The target is the biotin carboxyl carrier protein of acetyl-CoA carboxylase from Prauserella, possibly a single domain of it.

Target sequence: MATIKATMPGVFYRCPSPGAEPYVAEGSDVSEGQTIALIEVMKTFNEVKAEVSGTVTKFLIADGDEVSMGQDIMEVDGA

Starting nanobody, numbered sequentially like the target: QVQLVESGGGLVQAGDSLRLSCAASGRTGDIKEMGWFRQAPGKERERVASIILMIGDTDYADSVKGRFTISRDNAKRTLYLQMNTLKPEDTAVYYCAAETIGGEEYWGQGTQVTVSS

Structure prediction before any mutation:
Amino acid sequence: MATIKATMPGVFYRCPSPGAEPYVAEGSDVSEGQTIALIEVMKTFNEVKAEVSGTVTKFLIADGDEVSMGQDIMEVDGA
Amino acid sequence: QVQLVESGGGLVQAGDSLRLSCAASGRTGDIKEMGWFRQAPGKERERVASIILMIGDTDYADSVKGRFTISRDNAKRTLYLQMNTLKPEDTAVYYCAAETIGGEEYWGQGTQVTVSS
């Protein structure tokens, strides 16, 4: 089991827009390099990419919450 | 791909109100920002109003502040422009535009608004 970490500080979002499907869901597979979330900094939305492949088991941060660089945001199994 | 279709334009008198609508269809999930632009005959296209969908942040041209309101119904995937206290200077073709997270831009075909004095 591994975690994916925030690559910058900012506001965390799982979805690309309001009401859209999340980039990835708990229980689904993720591939290294796949976009999994956004971090918003000063109205700029930055893609967060998976650093590992595996199955998403849990999101650790809620939409709209602030994250710090290096903070765990997602657990991935089978990495 | 995204399709944008504007409606609600027409001929009105100065001081009247109109509400423009822009229906978005297709792969709309990646749209980051939407806006209204206008172009009067012989003039450059100018931004009228915009909204960043995720956070609701709006911005307006100085010429329309206090008179126009941009809004979006996310469930209907429809962008609105409420135009109050219309002036002859507001006469233009109004365009709906959208920008995706990846930077792709989409435009509607435009709707004519004509304000007579």
């Amino acid at each position: 089991m591994a975690t994916i970490k925030a690559t910058m500080p900012g506001v965390f979002y799982r979805c690309p827009s309001p009401g859209a499907e999340p980039y990835v869901a708990e229980g689904s597979d993720v591939s290294e390099g796949q976009t999994i979330a956004l971090i918003e900094v000063m109205k700029t939305f930055n893609e967060v990419k998976a650093e590992v492949s595996g199955t998403v088991t849990k999101f650790l941060i809620a939409d709209g919450d602030e994250v710090s660089m290096g903070q765990d945001i997602m657990e991935v199994d089978g990495a | 791909q995204v399709q944008l279709v504007e409606s609600g334009g027409g001929l009105v008198q100065a001081g009247d109100s109109l509400r423009l609508s822009c229906a978005a269809s297709g792969r709309t999930g990646d749209i980051k920002e939407m806006g209204w632009f206008r172009q009067a005959p012989g003039k450059e296209r100018e931004r009228v109003a915009s909204i960043i969908l995720m956070i609701g942040d709006t911005d307006y041209a100085d010429s329309v502040k206090g008179r126009f309101t941009i809004s979006r119904d996310n469930a209907k995937r429809t962008l609105y422009l409420q135009m109050n206290t219309l002036k002859p200077e507001d006469t233009a073709v109004y365009y709906c535009a959208a920008e995706t997270i990846g930077g792709e831009e989409y435009w509607g075909q435009g709707t004519q608004v004509t304000v007579s004095s």

All structures and binding effects described here are computed predictions, and none has been measured.

## Design 1

With valine in place of Ile31 (CDR1) and arginine in place of Leu53 (CDR2), computed binding goes down. In the starting nanobody, Ile31 grazes the target's Pro16 and Ser17, while Leu53 rests on its Pro18. A charged arginine may suit that nonpolar ring poorly, but the variant has no reliable pose to check. The start remains the incumbent.

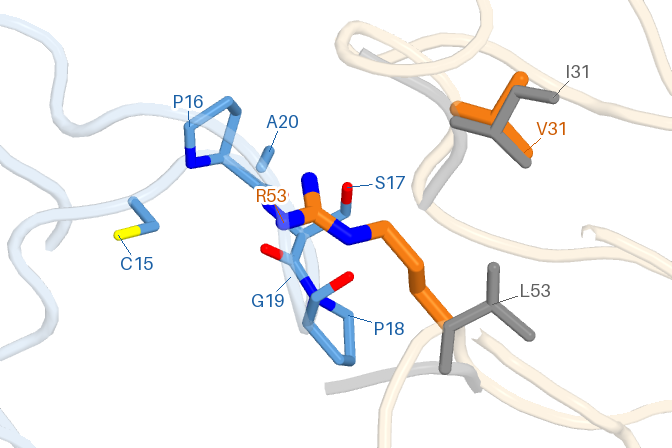
Arg53 and Val31 overlaid on the earlier pose near target Pro16 to Pro18, with old side chains gray, new ones orange and target residues blue. Only one of the repeated predictions is pictured each time, with dashes for its possible hydrogen bonds; the text follows the consensus of the predictions, so the two can differ.

## Design 2

Arginine in place of Thr28 and proline in place of Lys32, both in CDR1, send computed binding down. Thr28 only brushes target Ser17, but Lys32 lies against target Phe45. Proline could remove that packing and constrain the loop, though the pose is too uncertain to tell.

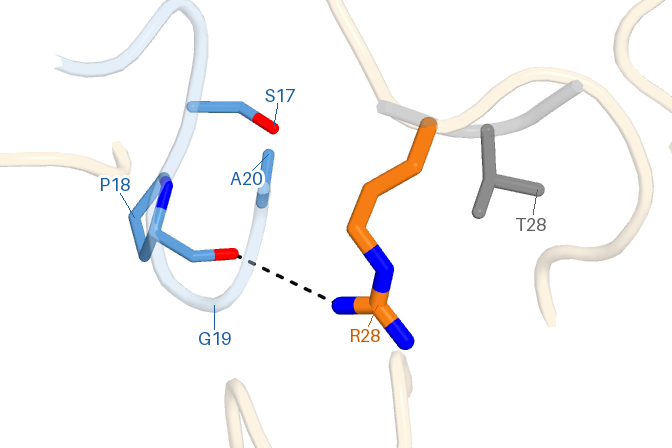
Arginine in place of Thr28, near target Ser17 to Ala20.

## Design 3

This design has lysine in place of Asp30 and arginine in place of Lys32, and computed binding goes down. The first edit reverses a charge at the edge of target Pro16, and the second keeps a positive charge beside target Phe45 but broadens the tip. No trustworthy pose emerges to show which matters.

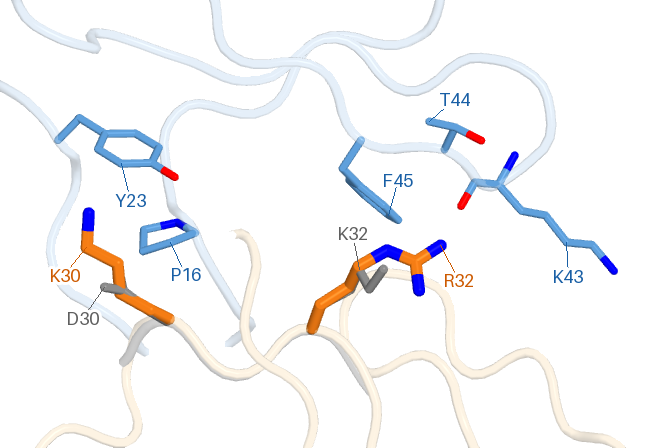
Arg32 and Lys30 overlaid on the earlier pose, with target Pro16, Tyr23 and Phe45.

## Design 4

Given valine in place of Leu53 and glutamate in place of Asp57, computed binding goes down. The incumbent's Asp57 forms a salt bridge with target Lys43. Glutamate may misplace that charge, or the shorter valine may fall short of target Pro18, but the model cannot settle on a pose.

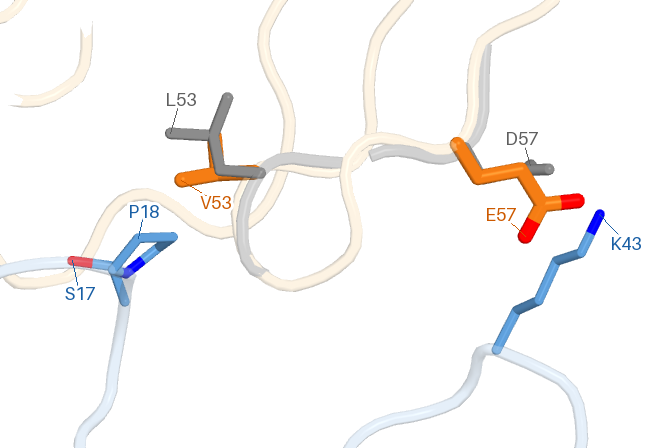
Glu57 and Val53 overlaid on the earlier pose, with target Pro18 and Lys43.

## Design 5

Phenylalanine in place of Lys32 comes with alanine in place of Ile55, and computed binding goes down. An aromatic ring could in principle stack on target Phe45, but the docking is unreliable. Alanine also trims a side chain that skims target Tyr13, Lys43 and Phe45, so either edit could be responsible.

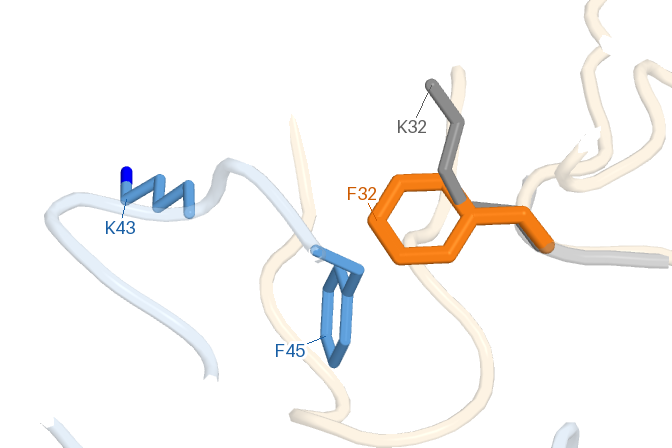
Phe32 overlaid on the earlier pose, beside target Lys43 and Phe45.

## Design 6

With leucine in place of both Met54 and Ile55 in CDR2, computed binding goes up. Leu54 keeps methionine's packing against target Tyr13, Pro16, Ser17, Pro18 and Phe45. Leu55 settles against target Glu40, Lys43 and Phe45, where isoleucine made only glancing contact. Branching farther from the backbone probably helps leucine fit here.

Elsewhere, binder Ile101 reaches target Phe45, and the backbone hydrogen bond to target Ser17 passes from binder Gly29 to Ile31. This design becomes the incumbent.

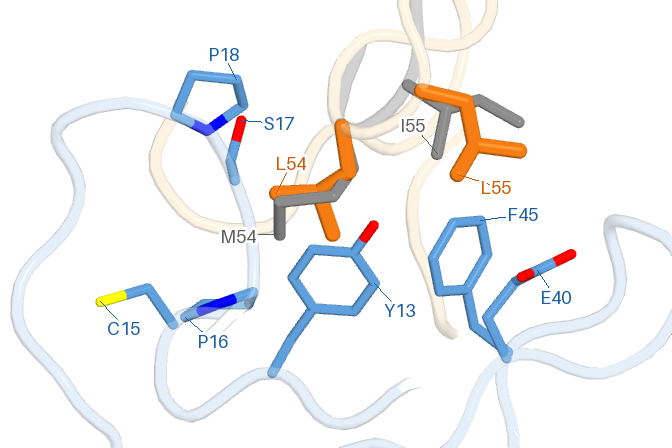
Leucines in place of Met54 and Ile55, among target Tyr13, Pro16, Pro18, Glu40 and Phe45.

## Design 7

Aspartate in place of Gly56 and leucine in place of Ile101 (CDR3) make computed binding go up. Position 56 has no lasting target contact before or after. Leu101 retains target Leu38 and Phe45 and adds Pro16, so fuller coverage of this hydrophobic patch is the likelier explanation. Although the binder's framework Asn74 loses its packing on target Pro18, both edits carry forward.

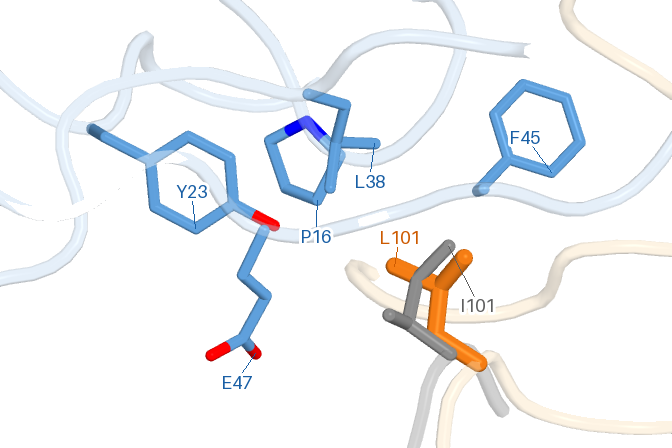
Leucine in place of Ile101, beside target Pro16, Leu38 and Phe45.

## Design 8

CDR1 takes serine in place of Gly29 and tyrosine in place of Asp30, and computed binding goes up. Both old residues merely skirt the target's Pro16 and Ser17. Ser29 now takes over the backbone hydrogen bond to Ser17 from binder Ile31, while Tyr30 lies against target Pro16 and Tyr23. Those rings plausibly suit an aromatic partner better than a small charged one. This is the new incumbent.

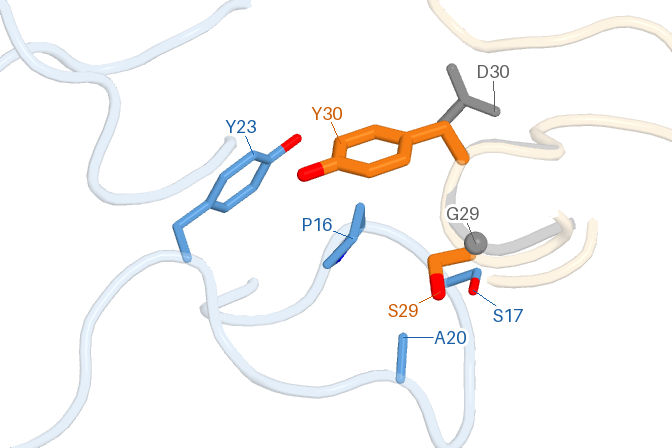
Ser29 and Tyr30 in place of glycine and aspartate, with target Pro16, Ser17 and Tyr23.

## Design 9

With glycine in place of Ser29 and threonine in place of Leu101, computed binding goes down sharply. Small, polar Thr101 gives up target Leu38 and Phe45 and only grazes Pro16. The hydrogen bond to target Ser17 returns to binder Ile31, and binder Tyr30 slips off target Tyr23. Lost hydrophobic packing probably explains much of the drop, so the incumbent stays.

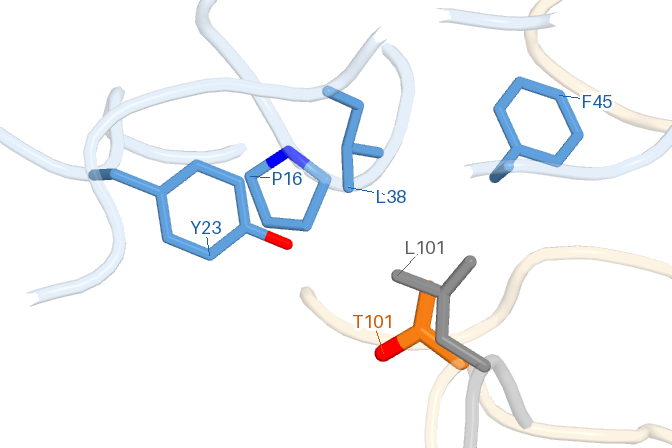
Threonine in place of Leu101, near target Pro16, Leu38 and Phe45.

## Design 10

Leucine in place of Ser29, together with methionine in place of Leu53, takes computed binding a long way down. Yet Leu29 keeps the backbone hydrogen bond to target Ser17 and adds packing on target Ala20, while Met53 still meets target Pro18. The contacts do not explain this result.

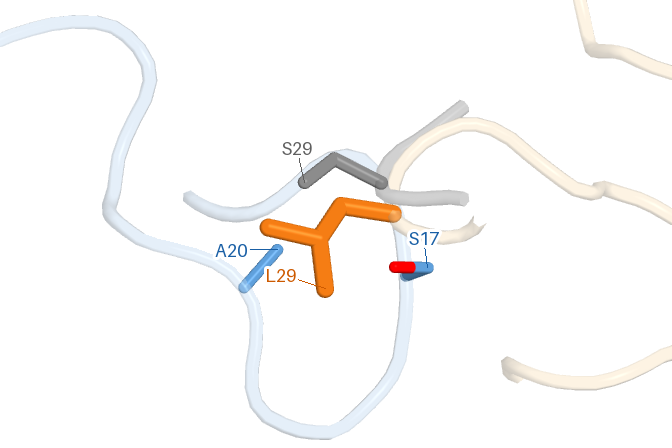
Leucine in place of Ser29, beside target Ser17 and Ala20.

## Design 11

Methionine in place of Leu54 and isoleucine in place of Leu101 restore two starting residues, and computed binding goes down. Both positions lose target Pro16, and Ile101 also trades target Phe45 for Glu47. Binder Lys32 leaves Phe45, and binder Leu55 loses a contact it has in the incumbent with target Tyr13. The leucines seem to support their neighbours' packing as well as their own.

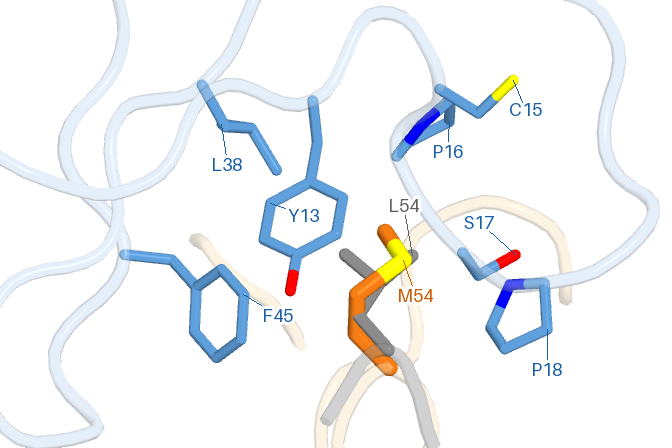
Methionine in place of Leu54, among target Tyr13, Pro16, Pro18 and Phase-neighbouring Phe45.

## Design 12

With isoleucine in place of Leu54 and phenylalanine in place of Leu101, computed binding goes down steeply. Both leucines sit against target Pro16 and Phe45 in the incumbent, and the variant yields no dependable pose. The replacements are still hydrophobic, which suggests that shape matters too.

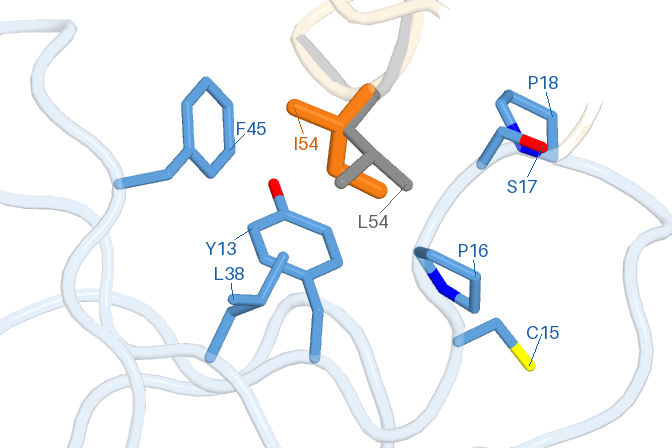
Ile54 overlaid on the earlier pose, among target Tyr13, Pro16, Pro18 and Phe45.

## Design 13

The edits are threonine in place of Tyr30 and glutamine in place of Leu53, and computed binding goes down by a wide margin. Thr30 holds no steady contact, leaving target Pro16 and Tyr23 without their aromatic partner. Gln53 still lies against target Pro18. The missing ring is the visible loss, though the more polar glutamine may also cost something.

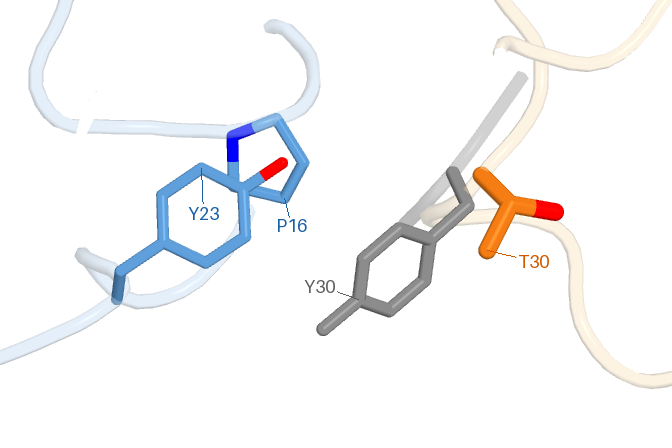
Threonine in place of Tyr30, near target Pro16 and Tyr23.

## Design 14

Pairing phenylalanine in place of Leu101 with proline in place of Glu105 brings computed binding down. Phe101 meets the same target residues as leucine (Pro16, Leu38 and Phe45), and position 105 stays clear of the target. Binder Leu54, however, loses target Pro18. The larger ring may nudge CDR2 aside, or proline may reshape CDR3.

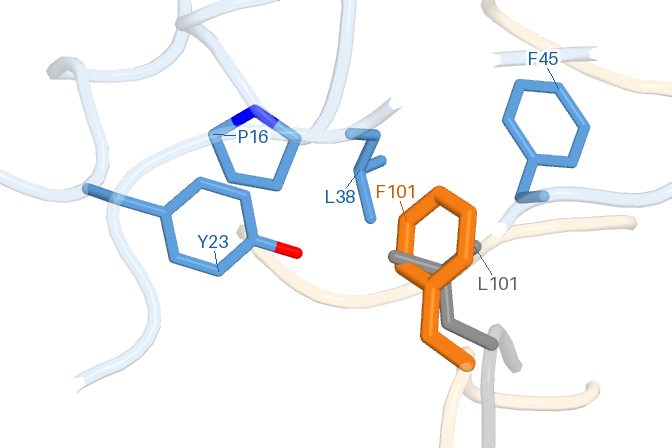
Phenylalanine in place of Leu101, beside target Pro16, Leu38 and Phe45.

## Design 15

With threonine in place of Ile52 and phenylalanine in place of Leu101, computed binding goes far down. The incumbent's Ile52 rests on target Lys43 and Phe45, and threonine offers them less nonpolar surface. No credible pose results. Since Phe101 keeps a pose in design 14, the edit at 52 probably contributes.

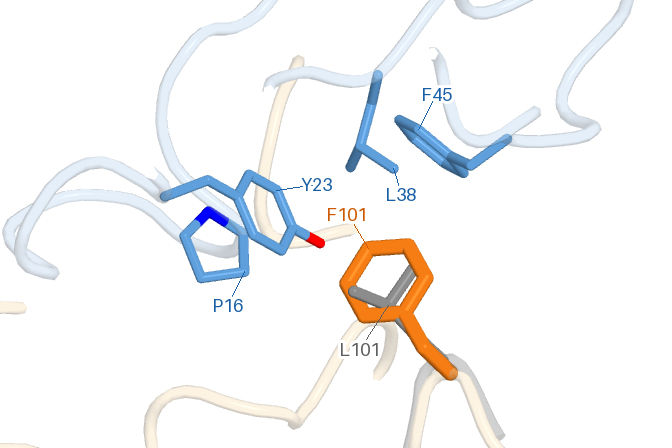
Phe101 overlaid on the earlier pose, near target Pro16, Leu38 and Phe45.

## Design 16

Isoleucine in place of both Leu54 and Leu55 drives computed binding down heavily, leaving the pose unresolved. In the incumbent, these leucines cover the target's Pro16 to Pro18 loop along with Tyr13, Glu40, Lys43 and Phe45. Design 12 also carries Ile54 and loses its pose, which suggests that branching next to the backbone fits this position badly.

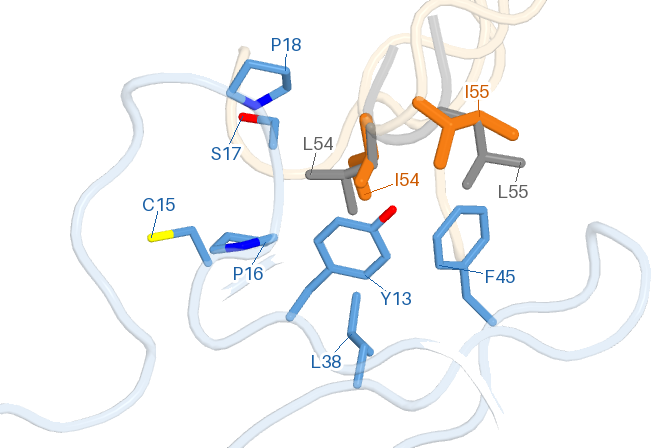
Ile54 and Ile55 overlaid on the earlier pose, with target Tyr13, Pro16, Pro18 and Phe45.

## The resulting nanobody

Design 8 is the best overall: QVQLVESGGGLVQAGDSLRLSCAASGRTSYIKEMGWFRQAPGKERERVASIILLLDDTDYADSVKGRFTISRDNAKRTLYLQMNTLKPEDTAVYYCAAETLGGEEYWGQGTQVTVSS

It differs from the start at Ser29, Tyr30, Leu54, Leu55, Asp56 and Leu101. Its computed binding is far above the start's, and confidence in the modelled interface is moderate. In this final model, the binder's framework Asn74 again lies against target Pro18, and its Arg77 hydrogen-bonds to that proline's backbone.

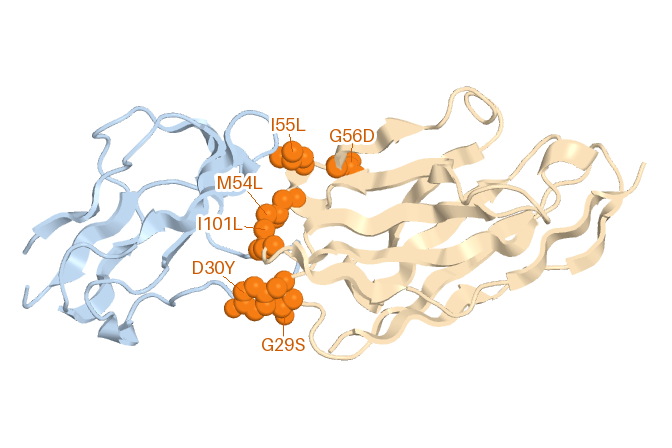
The final complex, with the target pale blue, the binder pale orange and the side chains that differ from the start as orange spheres.

## What this target wants

The predictions favor close hydrophobic packing around the target's Phe45 and its Pro16 to Pro18 loop. Leucine is preferred at binder positions 54, 55 and 101: Leu54 spans Tyr13, the loop and Phe45, Leu55 extends toward Glu40 and Lys43, and Leu101 covers Pro16, Leu38 and Phe45. In CDR1, they favor an aromatic Tyr30 against target Pro16 and Tyr23, beside a small Ser29 that holds a backbone hydrogen bond to target Ser17.

They also favor keeping binder Lys32 and Ile52 on target Phe45, Leu53 on target Pro18, and Asp57 paired with target Lys43. The substitutions to avoid appear to be isoleucine at 54, small polar residues at 30, 52 or 101, phenylalanine at 101, and possibly a bulky residue at 29. Every edit is tested alongside another, so these single-position preferences remain inferences.